# Designing an antibody against PaaB

The target is phenylacetic acid degradation protein PaaB, from Bacillaceae.

Target sequence: MNKQVEYVLFTRIKRGDDLMEIGSFKAADSELAKIYAEHIYDEEDWVEMQVVPKSEFISVRQPEPLFNKEGVK

Starting antibody Fv, numbered sequentially along each chain: VH: QVQLQQSGPRLVRPSQTLSLTCAISGDSVSKSVEFRSWIRQSPSRGLEWLGRTVYVGEWQNDYAVSVKSRITVNPDTSRNQFTLQLNSVTPEDTALYYCARLVVVQIGRGYIEKFYWGQGTLVTVSS VL: QSALTQPASVSGSPGQSITISCTGTSSDIRKTKHVNWYQQHPDKAPKVLLYEVSKRPSGVSSRFSGSKSGNTASLTISGLQAEDQADYHCSSKASSLTEVFGGGTKLTVL

A model of the two together, with the target as the first chain:
């Protein structure tokens, strides 16, 4: 079954830095996601790269709508 | 024994669409990421990467800025091939066109990369 | 103009070692591991000699080696042979998720 999972990519340049989200993409599984990330997002001297399925994020607080179409500022 | 076989016209008129096909023969590999690319070569520009498509759950495309407004790379999994469409061609698009394939295969904890190139198709754009 | 700079030509005698350079910006060479080298004989498609700077695909002789330092990648051919006479191209992954090639280097074996 070819389920497509959205992955979020986190990276850092220095061992002392926090991991930062730099992109997201879909892949069939985590092993393919790792291959894709290594080939597509290789644009900095990353010391660490991690992918996480977006479905693993657990919402603690959802944002309120900023504006509707009538109230845009 | 994987092979890439190119087909398409050798002469295209200015303002028309250049269309080339790359047929892949050979077994597909499970647990791999596959990149399908088009590259062209001319005496004045050397090798020039045009774009690619990759299946990683859905087809995702990236194109060279110089042709991004005119190019489409289409996968055709039903016929195990992929195509290049380049719209609104001019004589500057005259080149030897190659299709290329990169298969990244997981082996244990590591990877190996397999590279394939088509035979090339010389396309002339002129009146 | 090519984004990566290679010498137009180099030459060497059989048995010698030669090095071909490929210079770009920090985003083209220094910050990426995806620097490739290709060999192209007349009227033939390019063949991958090295990928990820220094890795050899199966079937590529260990006479071909690669390295990079700063913004320059290098291909070294040791024990030069007549069959090494060809064009050599480098490529890298550019910061816009695309690829770029060098202008190519013609190697003449004297």
């Amino acid at each position: 079954m070819n389920k497509q999972v959205e992955y979020v990519l986190f990276t850092r340049i220095k061992r002392g830095d926090d991991l930062m989200e730099i992109g997201s993409f879909k892949a069939a599984d985590s092993e393919l996601a790792k291959i894709y990330a290594e080939h597509i997002y290789d644009e900095e001297d990353w010391v660490e790269m991690q992918v996480v399925p977006k479905s693993e994020f657990i919402s603690v607080r959802q944002p309120e709508p900023l504006f509707n179409k009538e109230g845009v500022k | 024994q994987v092979q890439l076989q190119q087909s398409g016209p050798r002469l295209v008129r200015p303002s028309q669409t250049l269309s080339l096909t790359c047929a892949i023969s050979g077994d597909s590999v499970s647990k791999s990421v596959e990149f399908r690319s088009w590259i062209r070569q001319s005496p004045s520009r050397g090798l020039e990467w045009l774009g690619r498509t990759v299946y990683v759950g859905e087809w995702q495309n990236d194109y060279a800025v110089s042709v991004k407004s005119r190019i489409t790379v289409n996968p055709d999994t039903s016929r195990n091939q992929f195509t290049l469409q380049l719209n609104s061609v001019t004589p500057e698009d005259t080149a030897l066109y190659y299709c290329a394939r990169l298969v990244v295969v997981q082996i244990g904890r590591g990877y190996i990369e397999k590279f394939y190139w088509g035979q090339g198709t010389l396309v002339t754009v002129s009146s | 103009q090519s984004a990566l700079t290679q010498p137009a030509s180099v030459s060497g005698s059989p048995g010698q070692s030669i090095t071909i350079s490929c210079t770009g910006t920090s985003s083209d060479i220094r910050k990426t591991k995806h620097v490739n080298w290709y060999q192209q004989h007349p009227d033939k498609a390019p063949k991958v000699l090295l990928y990820e700077v220094s890795k050899r695909p199966s079937g590529v002789s260990s006479r071909f080696s690669g390295s990079k330092s700063g913004n320059t990648a290098s291909l070294t051919i040791s024990g030069l042979q007549a069959e090494d006479q060809a064009d050599y191209h480098c490529s890298s992954k550019a910061s816009s998720l695309t690829e770029v090639f060098g202008g190519g280097t013609k190697l003449t074996v004297l």

All structures and binding effects here are computed, not measured.

1. Problem: What do heavy-chain G57A and light-chain L97I do to affinity? Solution: Predicted affinity stays about the same, so the starting design remains the current lead. It has no reliable pose to compare contacts with. In the mutant, A57 in CDR-H2 rests against target Q4, K26 and A27, while I97 in CDR-L3 makes no lasting contact.

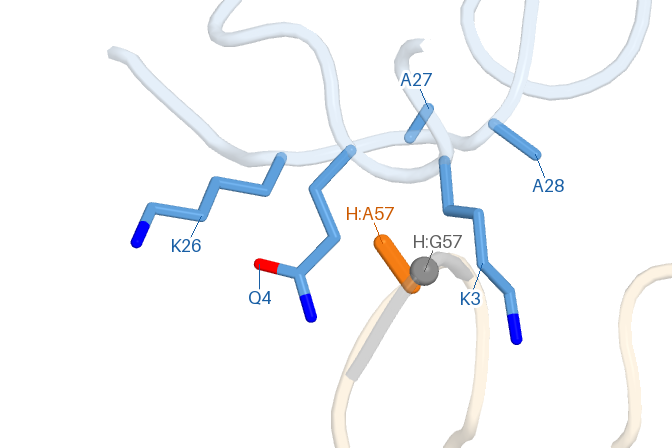
Heavy-chain G57A near target K3, Q4, K26, A27 and A28, with the old side chain gray, the new one orange and target residues blue. Here and below, any dashes link polar atoms that lie close in one sampled model; some don't hold up in repeat predictions, and the text doesn't count them.

2. Problem: Would I regret ordering heavy-chain V56A? Solution: No, it improves predicted binding and becomes the current lead. With valine, the antibody cannot be placed with confidence; with alanine, this CDR-H2 position sits against target Y36. The smaller side chain may let the loop approach the aromatic ring more closely.

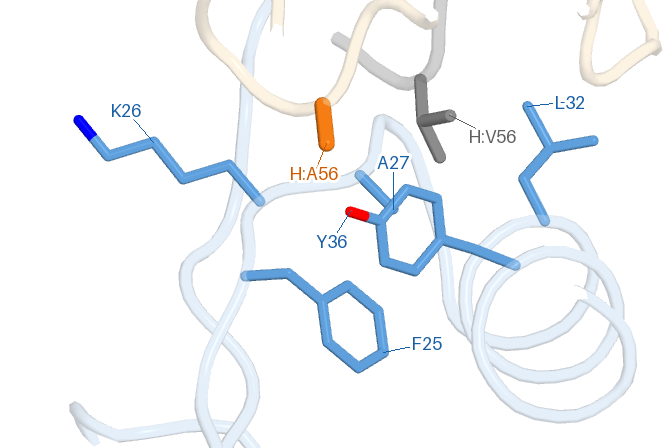
Heavy-chain V56A with target F25, K26, A27, L32 and Y36.

3. Problem: Does light-chain L97N compromise binding? Solution: No, it strengthens modelled binding and is kept. Leucine has no stable target contact, whereas asparagine lies against target I40. Light-chain K93 gains packing and a backbone hydrogen bond with that same residue, and light-chain T32 meets target D42, while light-chain S96 loses its hydrogen bonds to target I40 and E43. The benefit may come from CDR-L3 settling differently around a polar residue.

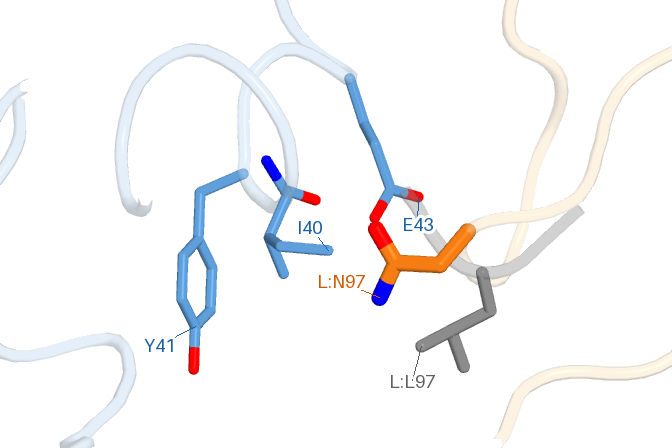
Light-chain L97N with target I40, Y41 and E43.

4. Problem: How do heavy-chain Q106P and light-chain H34R affect affinity? Solution: They raise predicted affinity, and both join the current lead. In CDR-H3, glutamine touches only target E31, while proline also covers the hydrophobic L32 and I35. In CDR-L1, histidine packs against target E38, H39 and D42 and hydrogen-bonds to the E38 backbone. Arginine keeps that bond and the H39 packing, adding hydrogen bonds to H39 and D42 and a salt bridge to D42. Heavy-chain K31 also picks up target L32, though light-chain T32 and K93 give up some contacts. A nonpolar ring suits the helix face and a positive charge suits the acidic loop, but neither substitution can be credited alone.

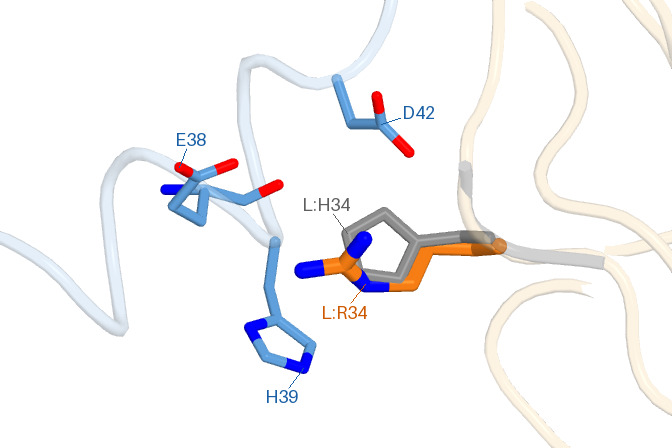
Light-chain H34R with target E38, H39 and D42.

5. Problem: Is heavy-chain Q60K a substitution I'd regret? Solution: Not really; computed binding is essentially unchanged, and the current lead stays. Either side chain at this CDR-H2 position only grazes target Y36, so the added charge probably has little to work with. Light-chain K93 loses its packing against target I40.

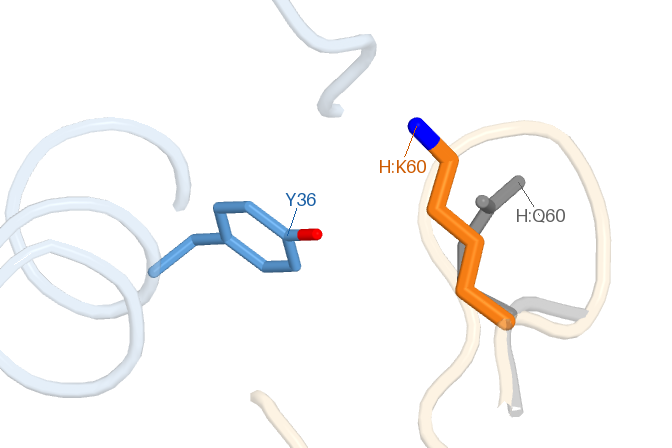
Heavy-chain Q60K with target Y36.

6. Problem: Does heavy-chain V105Y weaken binding? Solution: No, predicted binding is intact, though without a gain the mutant is set aside. Like valine, tyrosine at this CDR-H3 position just brushes target I35, so its ring adds no real packing. Heavy-chain Y111 loses contact with target H39 at no evident cost.

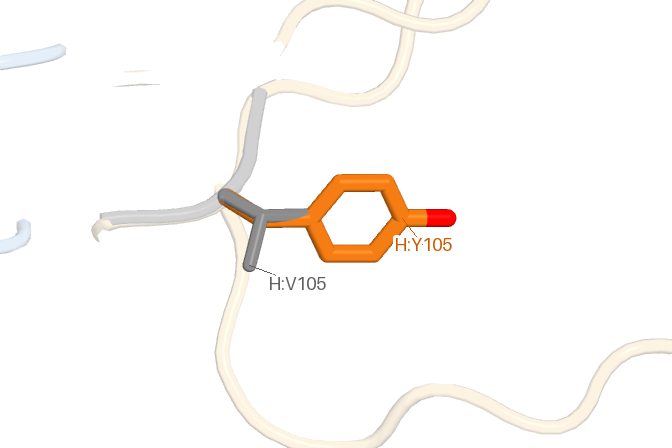
Heavy-chain V105Y, with no target residue close enough to draw.

7. Problem: What happens to affinity when heavy-chain Y55F accompanies V105Y? Solution: Very little in the prediction, and neither is kept. Y55 in CDR-H2 rests on target M1 and Q4, whereas phenylalanine, lacking the hydroxyl, hardly reaches Q4. Position 105 again only skims target I35. The contacts with the target's N-terminus appear to contribute little.

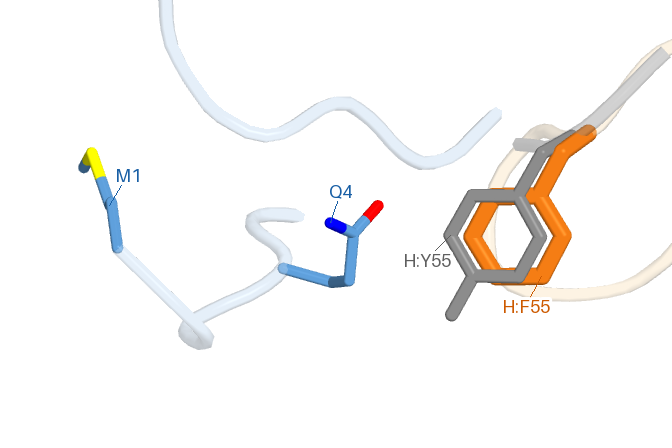
Heavy-chain Y55F with target M1 and Q4.

8. Problem: Would I be sorry to order heavy-chain V104K? Solution: Probably; predicted binding gets far worse, so valine stays. V104 in CDR-H3 fits against target I35 and H39. Lysine leaves I35, keeps H39, hydrogen-bonds to its backbone and forms a salt bridge with target D42. The pose shifts, and despite new contacts elsewhere, heavy-chain K31 and V33 come off target L32, and K31 loses its salt bridge to target D29. A long, charged side chain seems to disrupt a compact hydrophobic fit that the new polar bonds cannot replace.

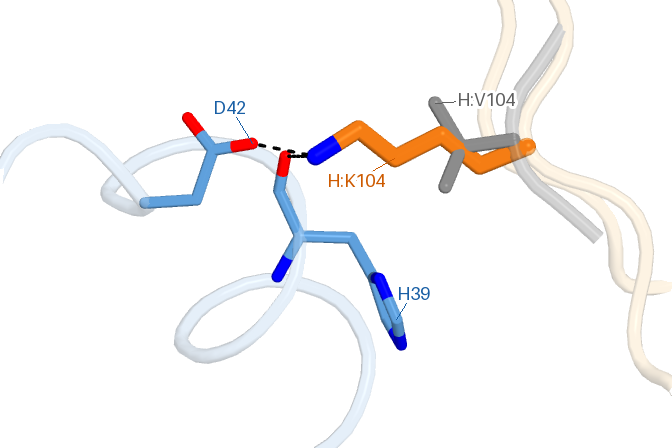
Heavy-chain V104K with target H39 and D42, the old binder overlaid on the new pose.

9. Problem: Is binding compromised by heavy-chain F115Y? Solution: No, modelled binding holds steady, and the current lead is unchanged. Neither ring at this CDR-H3 position has a consistent target contact, which probably leaves the added hydroxyl nothing to contribute.

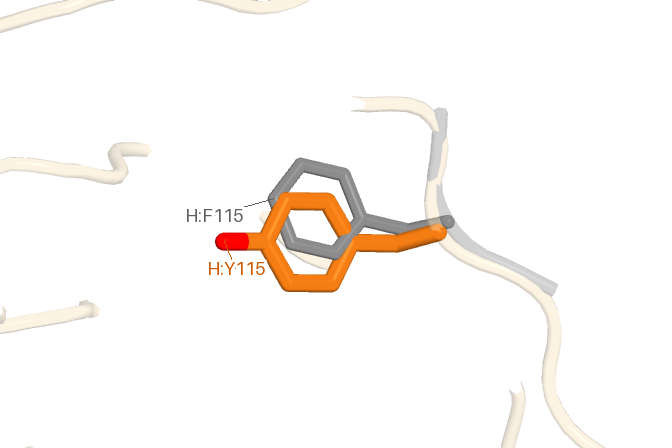
Heavy-chain F115Y, with no target residue near enough to show.

10. Problem: What do heavy-chain Q60K and R109G together do to affinity? Solution: They leave predicted affinity about where it is, and neither is carried forward. Position 60 still only grazes target Y36, and position 109 in CDR-H3 has no regular target partner as arginine or glycine. Charge seems to matter little at these peripheral sites.

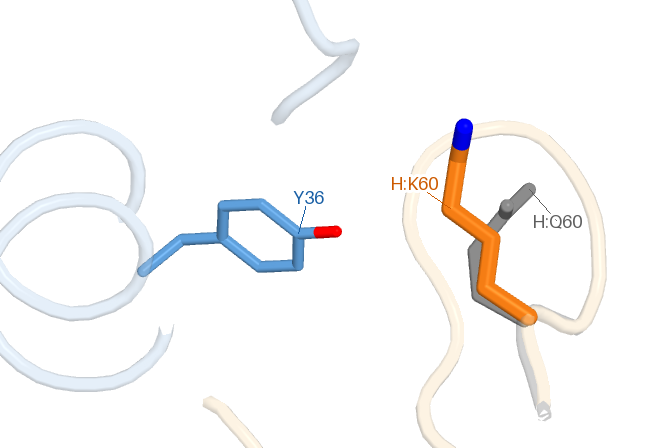
Heavy-chain Q60K beside target Y36.

11. Problem: Would I regret combining heavy-chain F35W with light-chain R34S? Solution: Probably; computed binding worsens, and the pair is dropped. Tryptophan in CDR-H1 contacts target H39 and I40, just as phenylalanine does. Serine still hydrogen-bonds to target D42 but loses arginine's salt bridge and its contacts with target E38 and H39. Meanwhile, CDR-H2 trades target Q4 for K26, A27 and A28. Losing arginine's reach and charge is a plausible cause, although the bulkier tryptophan may contribute.

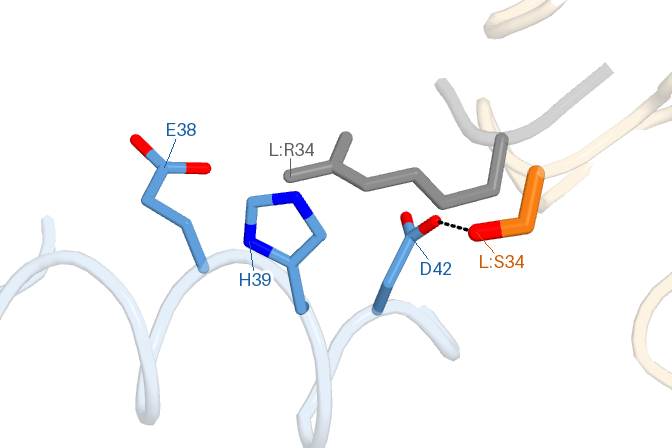
Light-chain R34S with target E38, H39 and D42.

12. Problem: Do heavy-chain K31N and V54M compromise binding? Solution: Yes, predicted binding is weaker, so the current lead stands. Asparagine in CDR-H1 keeps lysine's contact with target L32 but cannot make its salt bridges to target D29 and E31. Methionine in CDR-H2 keeps target Y36 and reaches I40, while heavy-chain F35 and light-chain K93 lose their packing there. Some new contacts form, but the lost charge, crowding around I40, or both may outweigh them.

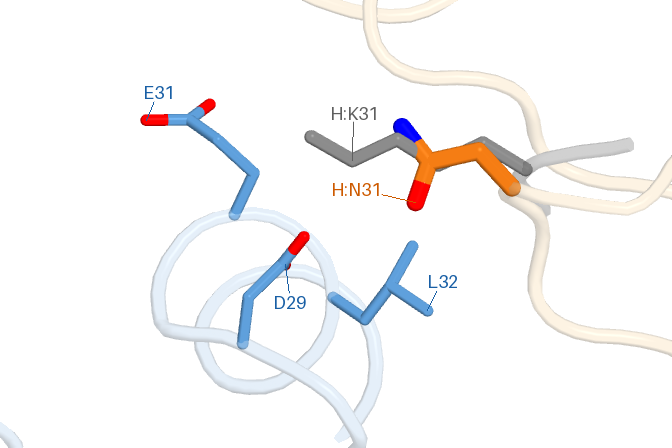
Heavy-chain K31N with target D29, E31 and L32.

13. Problem: How does affinity respond to heavy-chain Y111N? Solution: It is predicted to stay much the same, and tyrosine is retained. Y111 in CDR-H3 lies against target I35 and H39, while the smaller asparagine keeps only I35. Other antibody residues also hold H39, which may make the ring dispensable.

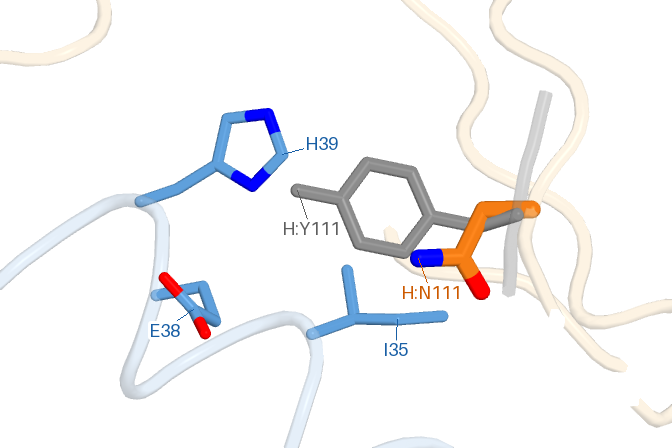
Heavy-chain Y111N with target I35, E38 and H39.

14. Problem: Would I regret ordering heavy-chain Y55F on its own? Solution: Not really; expected binding is about the same, and the current lead stays. Packing against target M1 and Q4 again dwindles to a glancing touch on Q4, and heavy-chain Y111 loses target H39. This supports the inference that the Y55 hydroxyl is not needed.

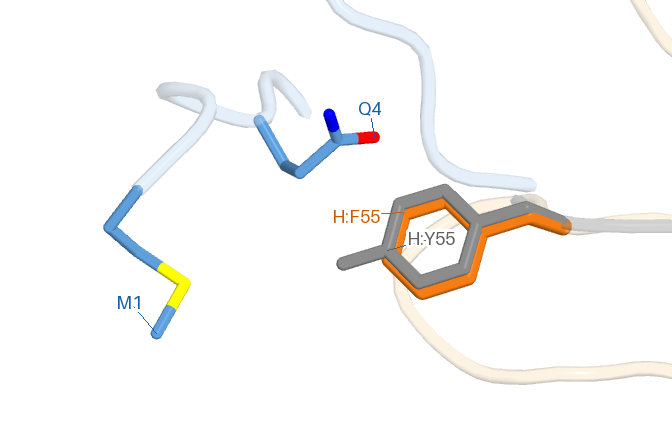
Heavy-chain Y55F beside target M1 and Q4.

15. Problem: Does heavy-chain R52E hurt binding? Solution: Yes, predicted binding is far worse, and arginine stays. R52 in CDR-H2 only brushes target I40, and glutamate makes no lasting contact. Heavy-chain Y55 loses target Q4, light-chain K93 loses its packing against target I40, and light-chain R34 moves its hydrogen bond with target H39 to the backbone. These modest changes do not explain so large a drop. The reversed charge might repel the acidic target surface or unsettle the antibody's own loops.

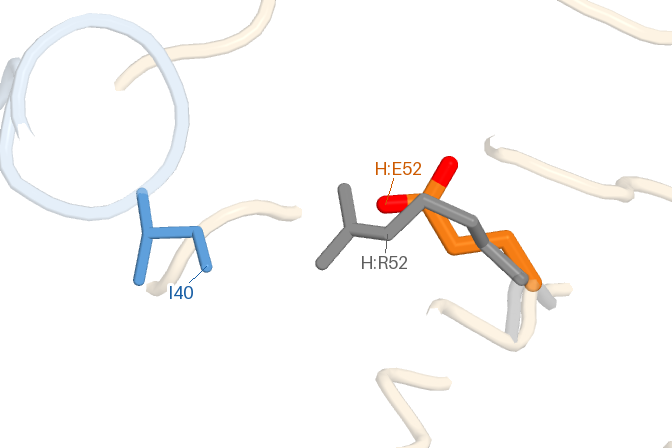
Heavy-chain R52E with target I40.

The best design is mutant 4, carrying heavy-chain V56A and Q106P with light-chain H34R and L97N. It is predicted to bind far better than the start, with moderate confidence in the modelled interface.

Final sequence: VH: QVQLQQSGPRLVRPSQTLSLTCAISGDSVSKSVEFRSWIRQSPSRGLEWLGRTVYAGEWQNDYAVSVKSRITVNPDTSRNQFTLQLNSVTPEDTALYYCARLVVVPIGRGYIEKFYWGQGTLVTVSS VL: QSALTQPASVSGSPGQSITISCTGTSSDIRKTKRVNWYQQHPDKAPKVLLYEVSKRPSGVSSRFSGSKSGNTASLTISGLQAEDQADYHCSSKASSNTEVFGGGTKLTVL

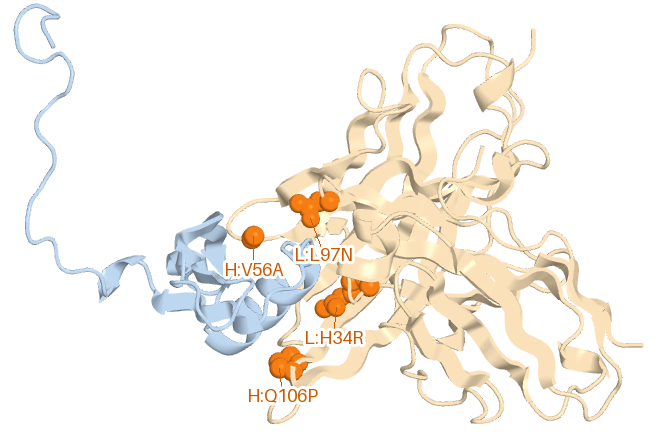
The final complex, with the target pale blue, the binder pale orange and side chains that differ from the start as orange spheres.

The predictions favor nonpolar packing along the target helix from E31 to I40. Heavy-chain V33, F35, V54, A56, V104 and P106 cover its face, with a small side chain preferred at 56 and valine far preferable to lysine at 104. Beside target I40, light-chain 97 does better as asparagine than as leucine.

They also favor positive charges at both acidic ends of that helix. Heavy-chain K31 pairs with target D29 and E31, while light-chain R30, K31, K33 and R34 pair with target D45, E44, E38 and D42, respectively. Heavy-chain K31 and light-chain R34 look worth keeping, though each is only tested alongside another substitution.

The substitutions tried at heavy-chain 55, 57, 60, 105, 109, 111 and 115 offer little. Above all, the predictions argue against glutamate at heavy-chain 52 and against lysine at heavy-chain 104, even though that lysine finds a salt bridge.